Biochemist: The target is a bacterial HicB family antitoxin from a type II toxin-antitoxin system.

Target sequence: MERYIGILRKTRSSDFGVEFPDLPGCFSAGSTLEEARAMASEALRLHLDGLAEDGENQPAPSDLDDVEKGLRGKRGEDFYALVEVEAEPEEQKVVRVNITLEEKLLKEIDSAASQEGMTRSGFLAEAARRSMSKARSTRPKSRARARRS

Starting binder: ENYLEKKYFKIKFKGVEIHLIVKKPPKPGEPIKPEFEDGLVIVLEKNPNDPDSYIVKVKRGDEEKETIFKKKKQ

All structures and binding outcomes here are computed predictions, not measurements.

The first trial is p.Lys33Leu, in the binder's third strand, where the lysine hydrogen-bonds through its backbone to target Asp15. What happens?

Structural biologist: The edit is predicted to be strongly deleterious. No reliable binding pose emerges, so there are no new contacts to read. Leucine has the same backbone groups, which suggests that the side chain matters too.

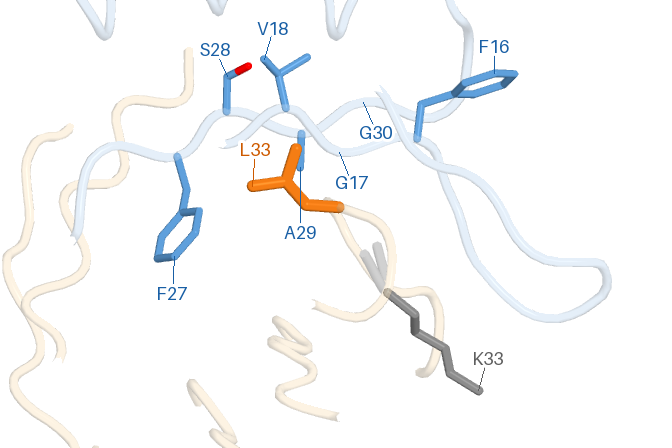
The p.Lys33Leu variant is overlaid on the earlier pose near target Phe16, Gly17 and Phe27, with the old side chain gray, the new one orange and target residues blue. The close-ups each come from a single predicted structure, whose polar contacts are dashed; the discussion ignores those that don't recur across predictions.

Biochemist: Binder Glu37, in a loop, makes a backbone hydrogen bond to target Glu19, with their negative charges close together. What about p.Glu37Asp?

Structural biologist: This is also predicted to be strongly deleterious, and the pose is too uncertain to interpret. Aspartate keeps the charge on a shorter side chain, so it may do nothing to ease the repulsion.

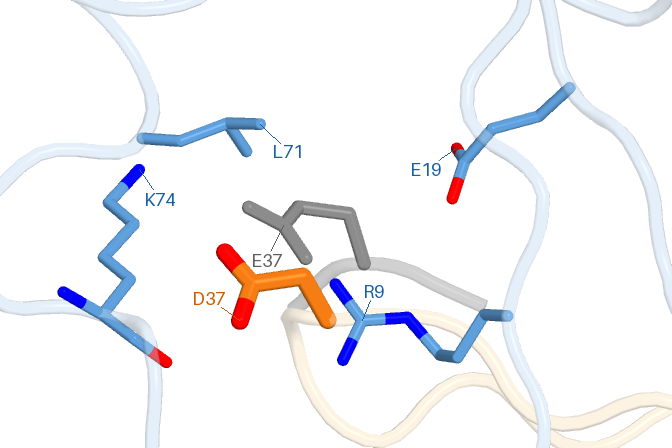
The p.Glu37Asp variant is overlaid on the earlier pose near target Arg9, Glu19, Leu71 and Lys74.

Biochemist: Next come p.Ile21Arg and p.Val22Lys together. In the binder's second strand, Ile21 pairs backbones with target Phe27 and Ala29 and lies against Ser28, Met39, Glu42 and Ala43. Binder Val22 touches target Ala29.

Structural biologist: The pair is predicted to be strongly deleterious, again without a dependable pose. Adjacent long, charged side chains may be hard to accommodate, but either edit could be responsible. The starting binder remains the working design.

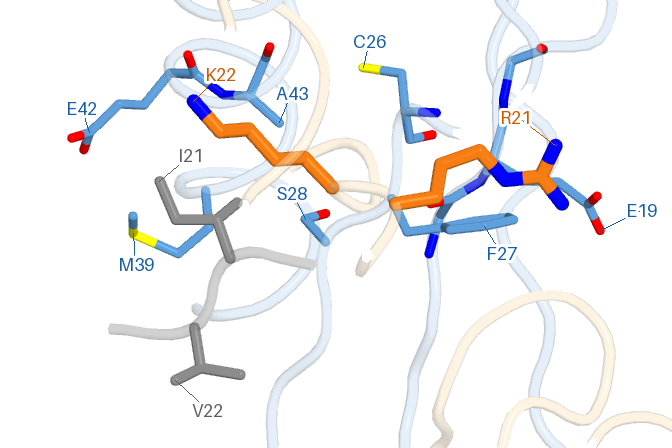
The variant with p.Ile21Arg and p.Val22Lys is overlaid on the earlier pose near target Phe27, Met39, Glu42 and Ala43.

Biochemist: Binder His19 forms backbone hydrogen bonds with target Gly25 and Phe27. How does p.His19Gln fare?

Structural biologist: It is predicted to be beneficial and joins the working design. Gln19 keeps the strand pairing, hydrogen-bonds to the backbone of target Ala43 and His47, and nestles against Leu46 and His47. Binder Val16 also gains contact with target Pro24. A flexible amide probably reaches the target's helix better than the ring does.

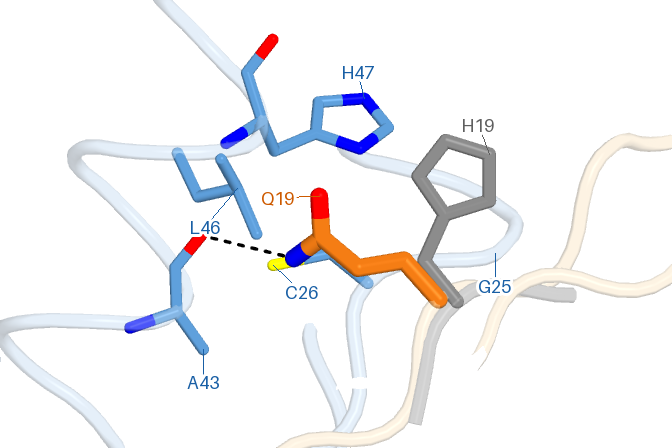
The p.His19Gln edit is shown with target Gly25, Ala43, Leu46 and His47.

Biochemist: Now p.Pro34Val with p.Glu37Leu. Binder Pro34, in the third strand, rests on target Ala29, and Glu37 still sits near target Glu19.

Structural biologist: Together they are predicted to be beneficial, and both are carried forward. Val34 touches target Asp15, Gly17 and Ala29, while Leu37 keeps the backbone bond and leans on Ile7 and Arg9. Binder Glu35 gains a backbone bond to target Arg9, although binder Val22 and Ile32 lose contacts and Gln19 loses its bond to target His47. Valine suits a strand and leucine removes a likely repulsion, so either could explain the gain.

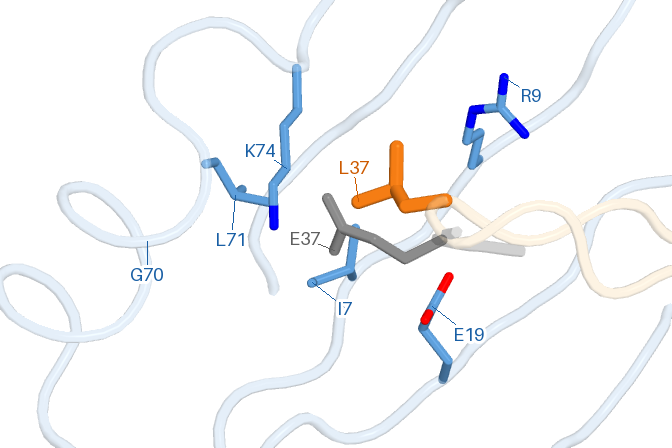
The p.Glu37Leu edit is shown with target Ile7, Arg9 and Glu19.

Biochemist: What of p.Gln19Tyr with p.Leu20Met? Binder Gln19 reaches target Ala43, Leu46 and His47, and Leu20 lies on target Phe27 and Ser28.

Structural biologist: That combination is predicted to be deleterious. Tyr19 hydrogen-bonds to target His47 and touches Cys26 but gives up the Ala43 bond. Met20 extends to target Ala29, while binder Val34 loses target Asp15 and Gly17. The new side chains may nudge the neighbouring strand out of place.

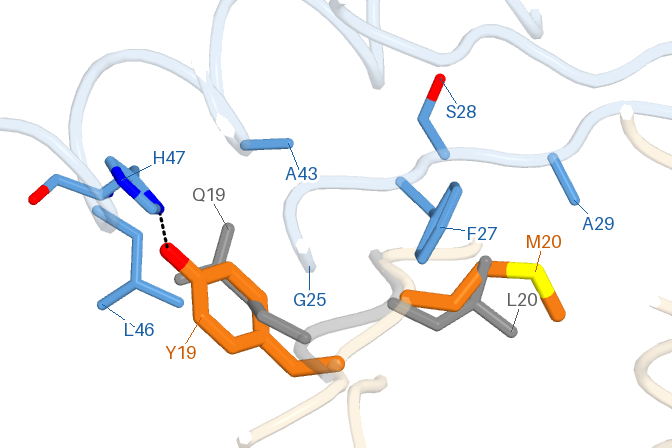
The p.Gln19Tyr and p.Leu20Met edits are shown with target Phe27, Ala29, Leu46 and His47.

Biochemist: And p.Glu17Tyr? Binder Glu17, in the second strand, only grazes target Pro24 and Gly25.

Structural biologist: The edit is predicted to be neutral and is not kept. Tyrosine is just as loosely engaged, so this side chain probably contributes little to the interface.

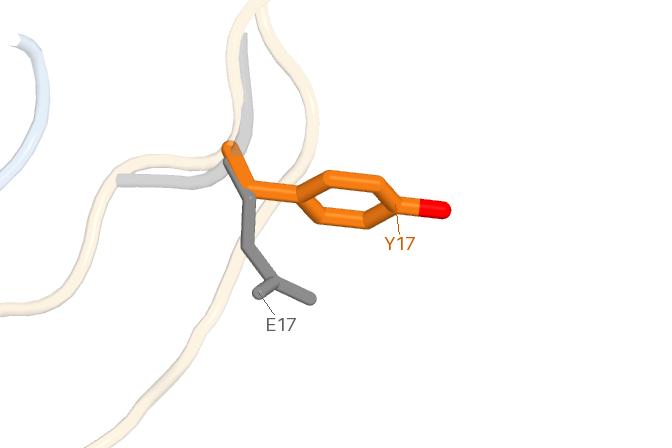
The p.Glu17Tyr edit is shown, with no target residue close enough to draw.

Biochemist: The next trial joins p.Phe36Ile and p.Leu37Met. Binder Phe36 covers target Gly17, Val18, Glu19 and Phe27, while Leu37 meets target Ile7 and Arg9.

Structural biologist: This pairing is predicted to be deleterious. Met37 reaches further, adding side-chain contact with target Glu19, Leu71 and Lys74. Ile36 gains a backbone bond to target Arg9 but leaves Gly17 and Val18. Losing the broad aromatic ring may outweigh those gains, though neither edit is tested alone.

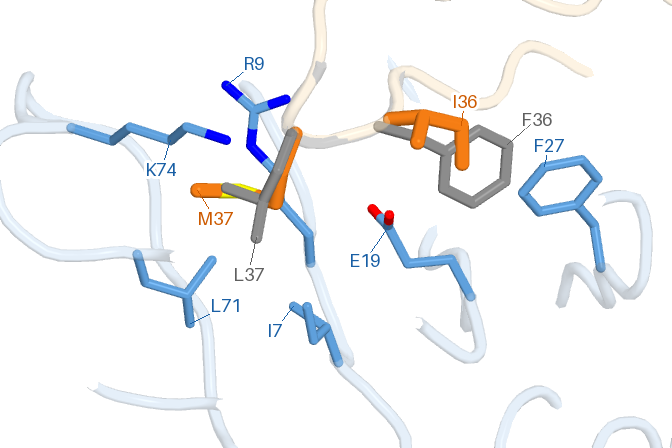
The p.Leu37Met and p.Phe36Ile edits are shown near target Arg9, Glu19, Phe27 and Leu71, with the old binder overlaid on the new pose.

Biochemist: Consider p.Tyr3Phe with p.Leu40Lys. Binder Tyr3, in a loop, has no consistent target contact, and Leu40, in the fourth strand, sits against target Phe27.

Structural biologist: These edits are predicted to be strongly deleterious. Phe3 stays unengaged and Lys40 only brushes target Phe27, while binder Gln19, Ile21 and Phe36 each lose some packing. I suspect the charge disturbs the hydrophobic cluster around Phe27, but the other edit cannot be excluded.

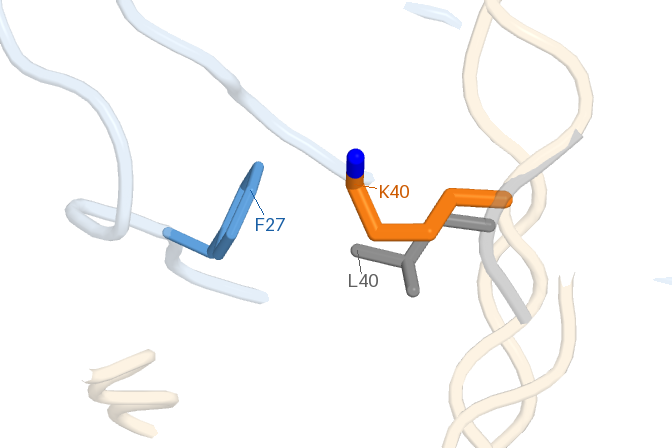
The p.Leu40Lys edit is shown with target Phe27.

Biochemist: Binder Gln19 hydrogen-bonds to target Ala43 and touches Leu46 and His47. What does p.Gln19Ile do?

Structural biologist: On its own, it is predicted to be strongly deleterious. Ile19 retains the strand pairing and the contact with target Leu46, but loses Ala43 and His47. Its branched, nonpolar side chain cannot hydrogen-bond to the helix, which likely explains the cost.

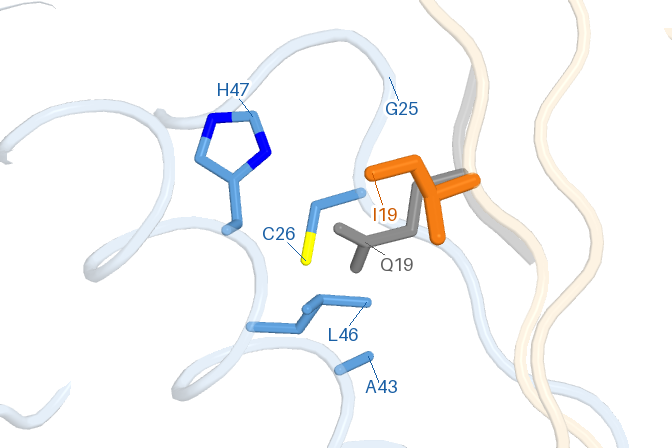
The p.Gln19Ile edit is shown with target Ala43, Leu46 and His47.

Biochemist: Next door, binder Ile18 rests on target Phe27. How about p.Ile18Val?

Structural biologist: The change is predicted to be neutral, so isoleucine stays. Valine still meets target Phe27, suggesting that the extra carbon is dispensable.

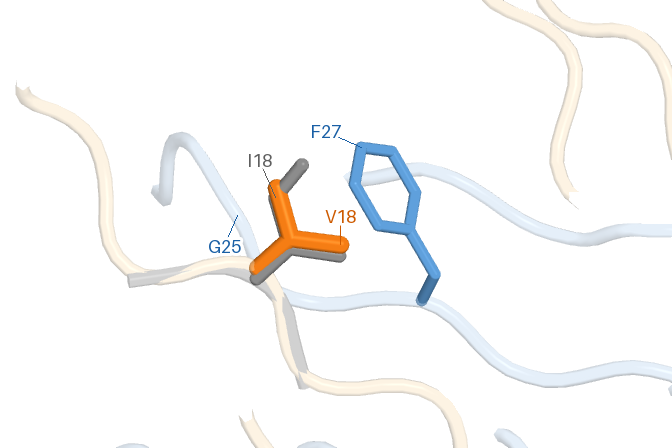
The p.Ile18Val edit is shown with target Gly25 and Phe27.

Biochemist: Then p.Leu20Tyr with p.Lys33Arg. Binder Leu20 contacts target Phe27 and Ser28, and Lys33 bonds through its backbone to target Asp15.

Structural biologist: This trial is predicted to be strongly deleterious. Arg33 keeps the backbone pairing and adds hydrogen bonds to target Ser13. Tyr20 trades target Ser28 for Ala29, and binder Ile21 loses target Met39. The ring may be too bulky here, although arginine could share the blame.

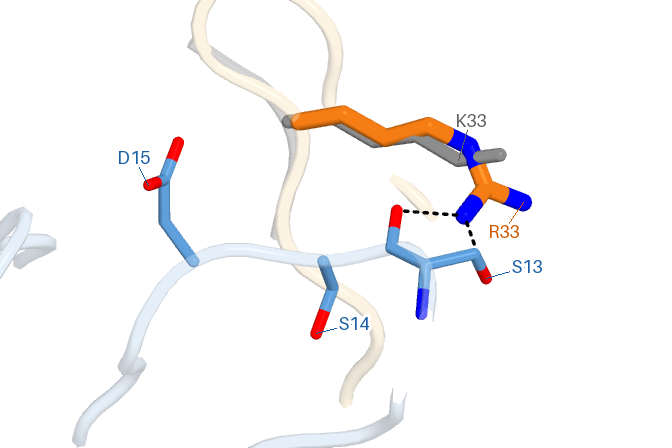
The p.Lys33Arg edit is shown with target Ser13, Ser14 and Asp15.

Biochemist: What about p.Leu20Phe with p.Val34Ile? Binder Leu20 lies on target Phe27 and Ser28, and Val34 on target Asp15, Gly17 and Ala29.

Structural biologist: They are predicted to be strongly deleterious as well. Ile34 matches valine's contacts, but Phe20 loses target Ser28 and binder Phe36 loses target Val18. Crowding is plausible, though it could come from either enlarged side chain.

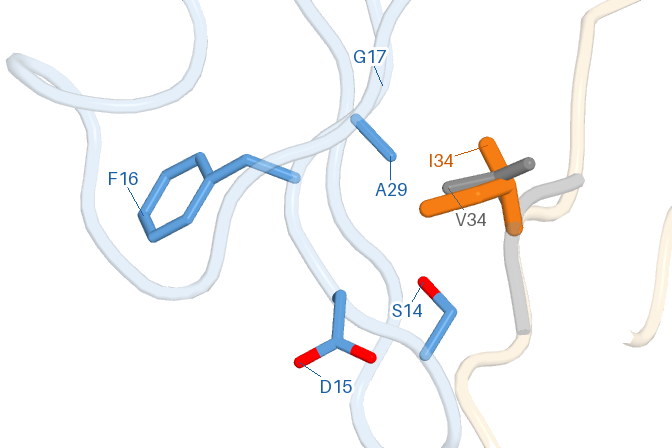
The p.Val34Ile edit is shown with target Asp15, Gly17 and Ala29.

Biochemist: Binder Val16, in the second strand, touches target Pro24. What follows from p.Val16Trp?

Structural biologist: Tryptophan there is predicted to be deleterious. It finds no lasting target contact, and binder Ile42 loses its contact with target Phe27. The large ring probably cannot settle where valine fits.

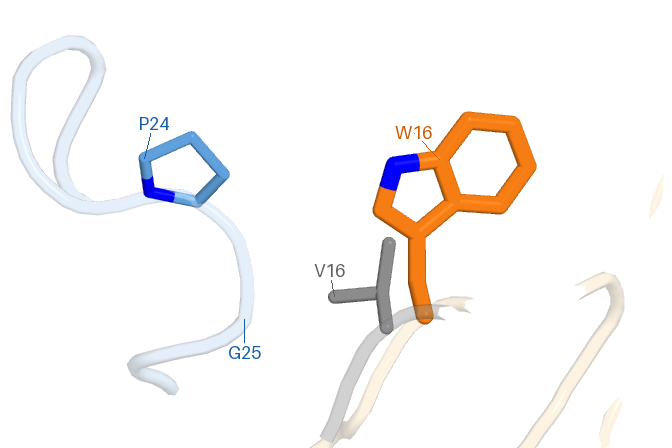
The p.Val16Trp edit is shown with target Pro24 and Gly25.

Biochemist: In a binder loop, Lys23 lies along target Glu35 and Met39. And p.Lys23Phe?

Structural biologist: It is predicted to be strongly deleterious. Phe23 keeps those contacts and even adds backbone bonding with target Ala29, so the contacts don't explain the result. Losing a positive charge beside target Glu35 is one possibility.

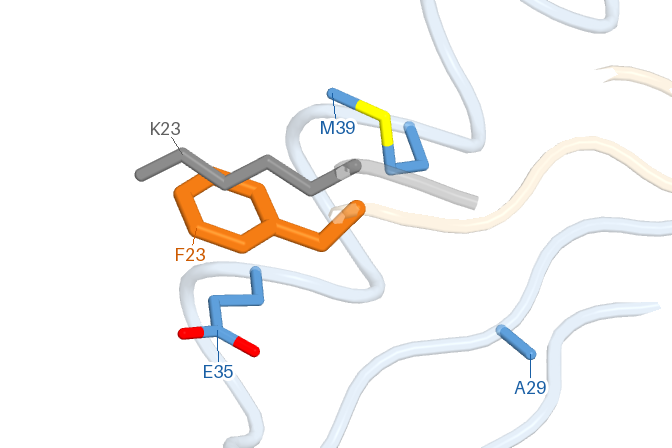
The p.Lys23Phe edit is shown with target Ala29, Glu35 and Met39.

Biochemist: Take p.Lys33Glu, which reverses the charge where the binder's backbone meets target Asp15.

Structural biologist: The reversal is predicted to be strongly deleterious. The backbone bonds survive, but binder Glu35 loses its hydrogen bonds to target Thr11 and Ser13 and its contact with Ser14. Together with the leucine result, this suggests that a positive charge helps near Asp15, although the arginine variant shows that it is no guarantee.

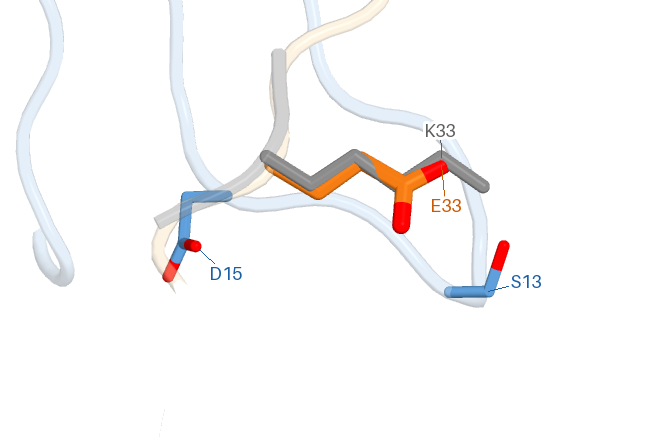
The p.Lys33Glu edit is shown with target Ser13 and Asp15.

Biochemist: Now p.Tyr8Met with p.Ile21Lys. Binder Tyr8, in the first strand, touches target Leu46. Ile21 pairs with the target's strand and lies against its Met39, Glu42, Ala43 and Leu46.

Structural biologist: The pair is predicted to be beneficial, and both enter the working design. Met8 still touches target Leu46. Lys21 keeps isoleucine's contacts and forms a salt bridge with target Glu42, which binder Lys7 gives up. Binder Gln19 now hydrogen-bonds to target His47 and leaves Ala43 and Leu46, while binder Lys6 gains contact with Leu46.

Lysine may fit because its hydrocarbon stem packs while its tip meets the acid, but Met8 could contribute too. The earlier arginine here came with p.Val22Lys, so that result need not mean this site rejects charge.

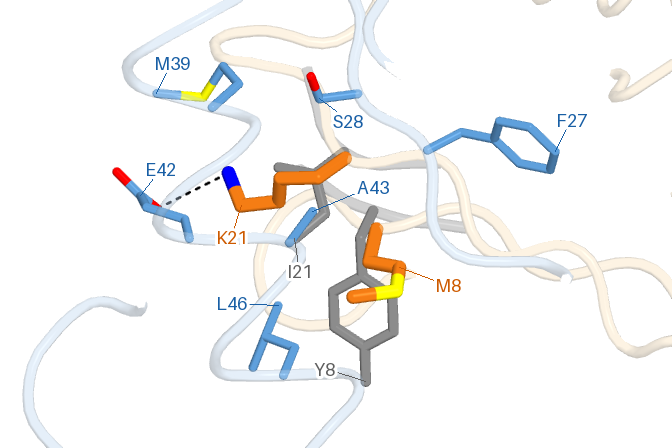
The p.Ile21Lys and p.Tyr8Met edits are shown with target Met39, Glu42, Ala43 and Leu46.

Biochemist: Binder Leu40 sits against target Phe27. What does p.Leu40Ile do?

Structural biologist: It is predicted to be neutral, and leucine is retained. Ile40 has no persistent target contact, so that contact seems dispensable. The earlier lysine variant therefore probably suffers from something else, perhaps its charge or its companion edit.

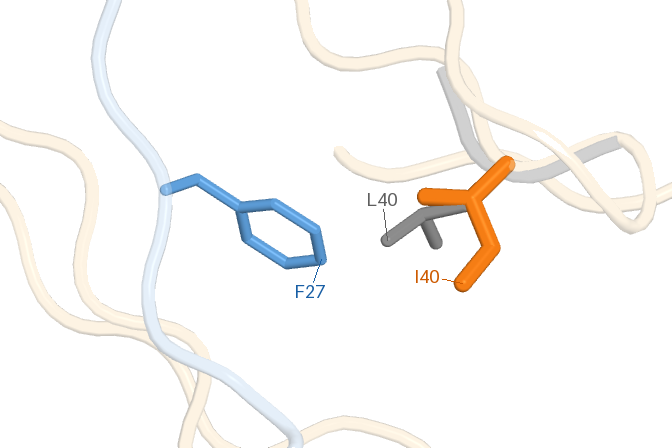
The p.Leu40Ile edit is shown with target Phe27.

Biochemist: Which design comes out best overall?

Structural biologist: The one carrying p.Tyr8Met, p.His19Gln, p.Ile21Lys, p.Pro34Val and p.Glu37Leu. It is predicted to bind far better than the starting binder, with a confidently modelled interface.

Final sequence: ENYLEKKMFKIKFKGVEIQLKVKKPPKPGEPIKVEFLDGLVIVLEKNPNDPDSYIVKVKRGDEEKETIFKKKKQ

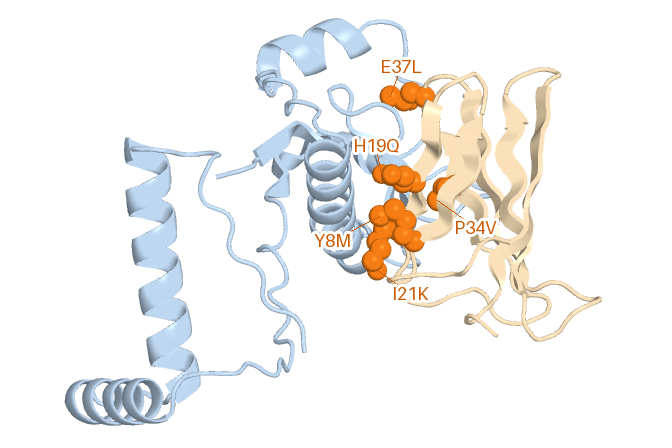
The final complex is shown with the target pale blue, the binder pale orange and side chains that differ from the start as orange spheres.

Biochemist: So what does this target want from a binder?

Structural biologist: The predictions favor backbone pairing from binder positions 19 and 21 to target Gly25, Phe27 and Ala29, and from position 33 to target Asp15. Around target Phe27 they favor hydrophobic binder residues: isoleucine or valine at 18, leucine at 20 and phenylalanine at 36. Binder Val16, Val34 and Leu37 extend that packing, and binder Glu35 hydrogen-bonds to the target loop at Thr11 and Ser13.

Facing the target's helix, they favor a flexible hydrogen-bonding glutamine at binder position 19. Lysines at binder positions 21, 23 and 33 suit the nearby target acids Glu42, Glu35 and Asp15.

They disfavor giving up Lys23 or Lys33, and placing tryptophan at 16, isoleucine at 19 or aspartate at 37. Rings at 20 and a charge at 40 also look risky, though these appear only alongside other edits. Extra contacts alone do not ensure better predicted binding.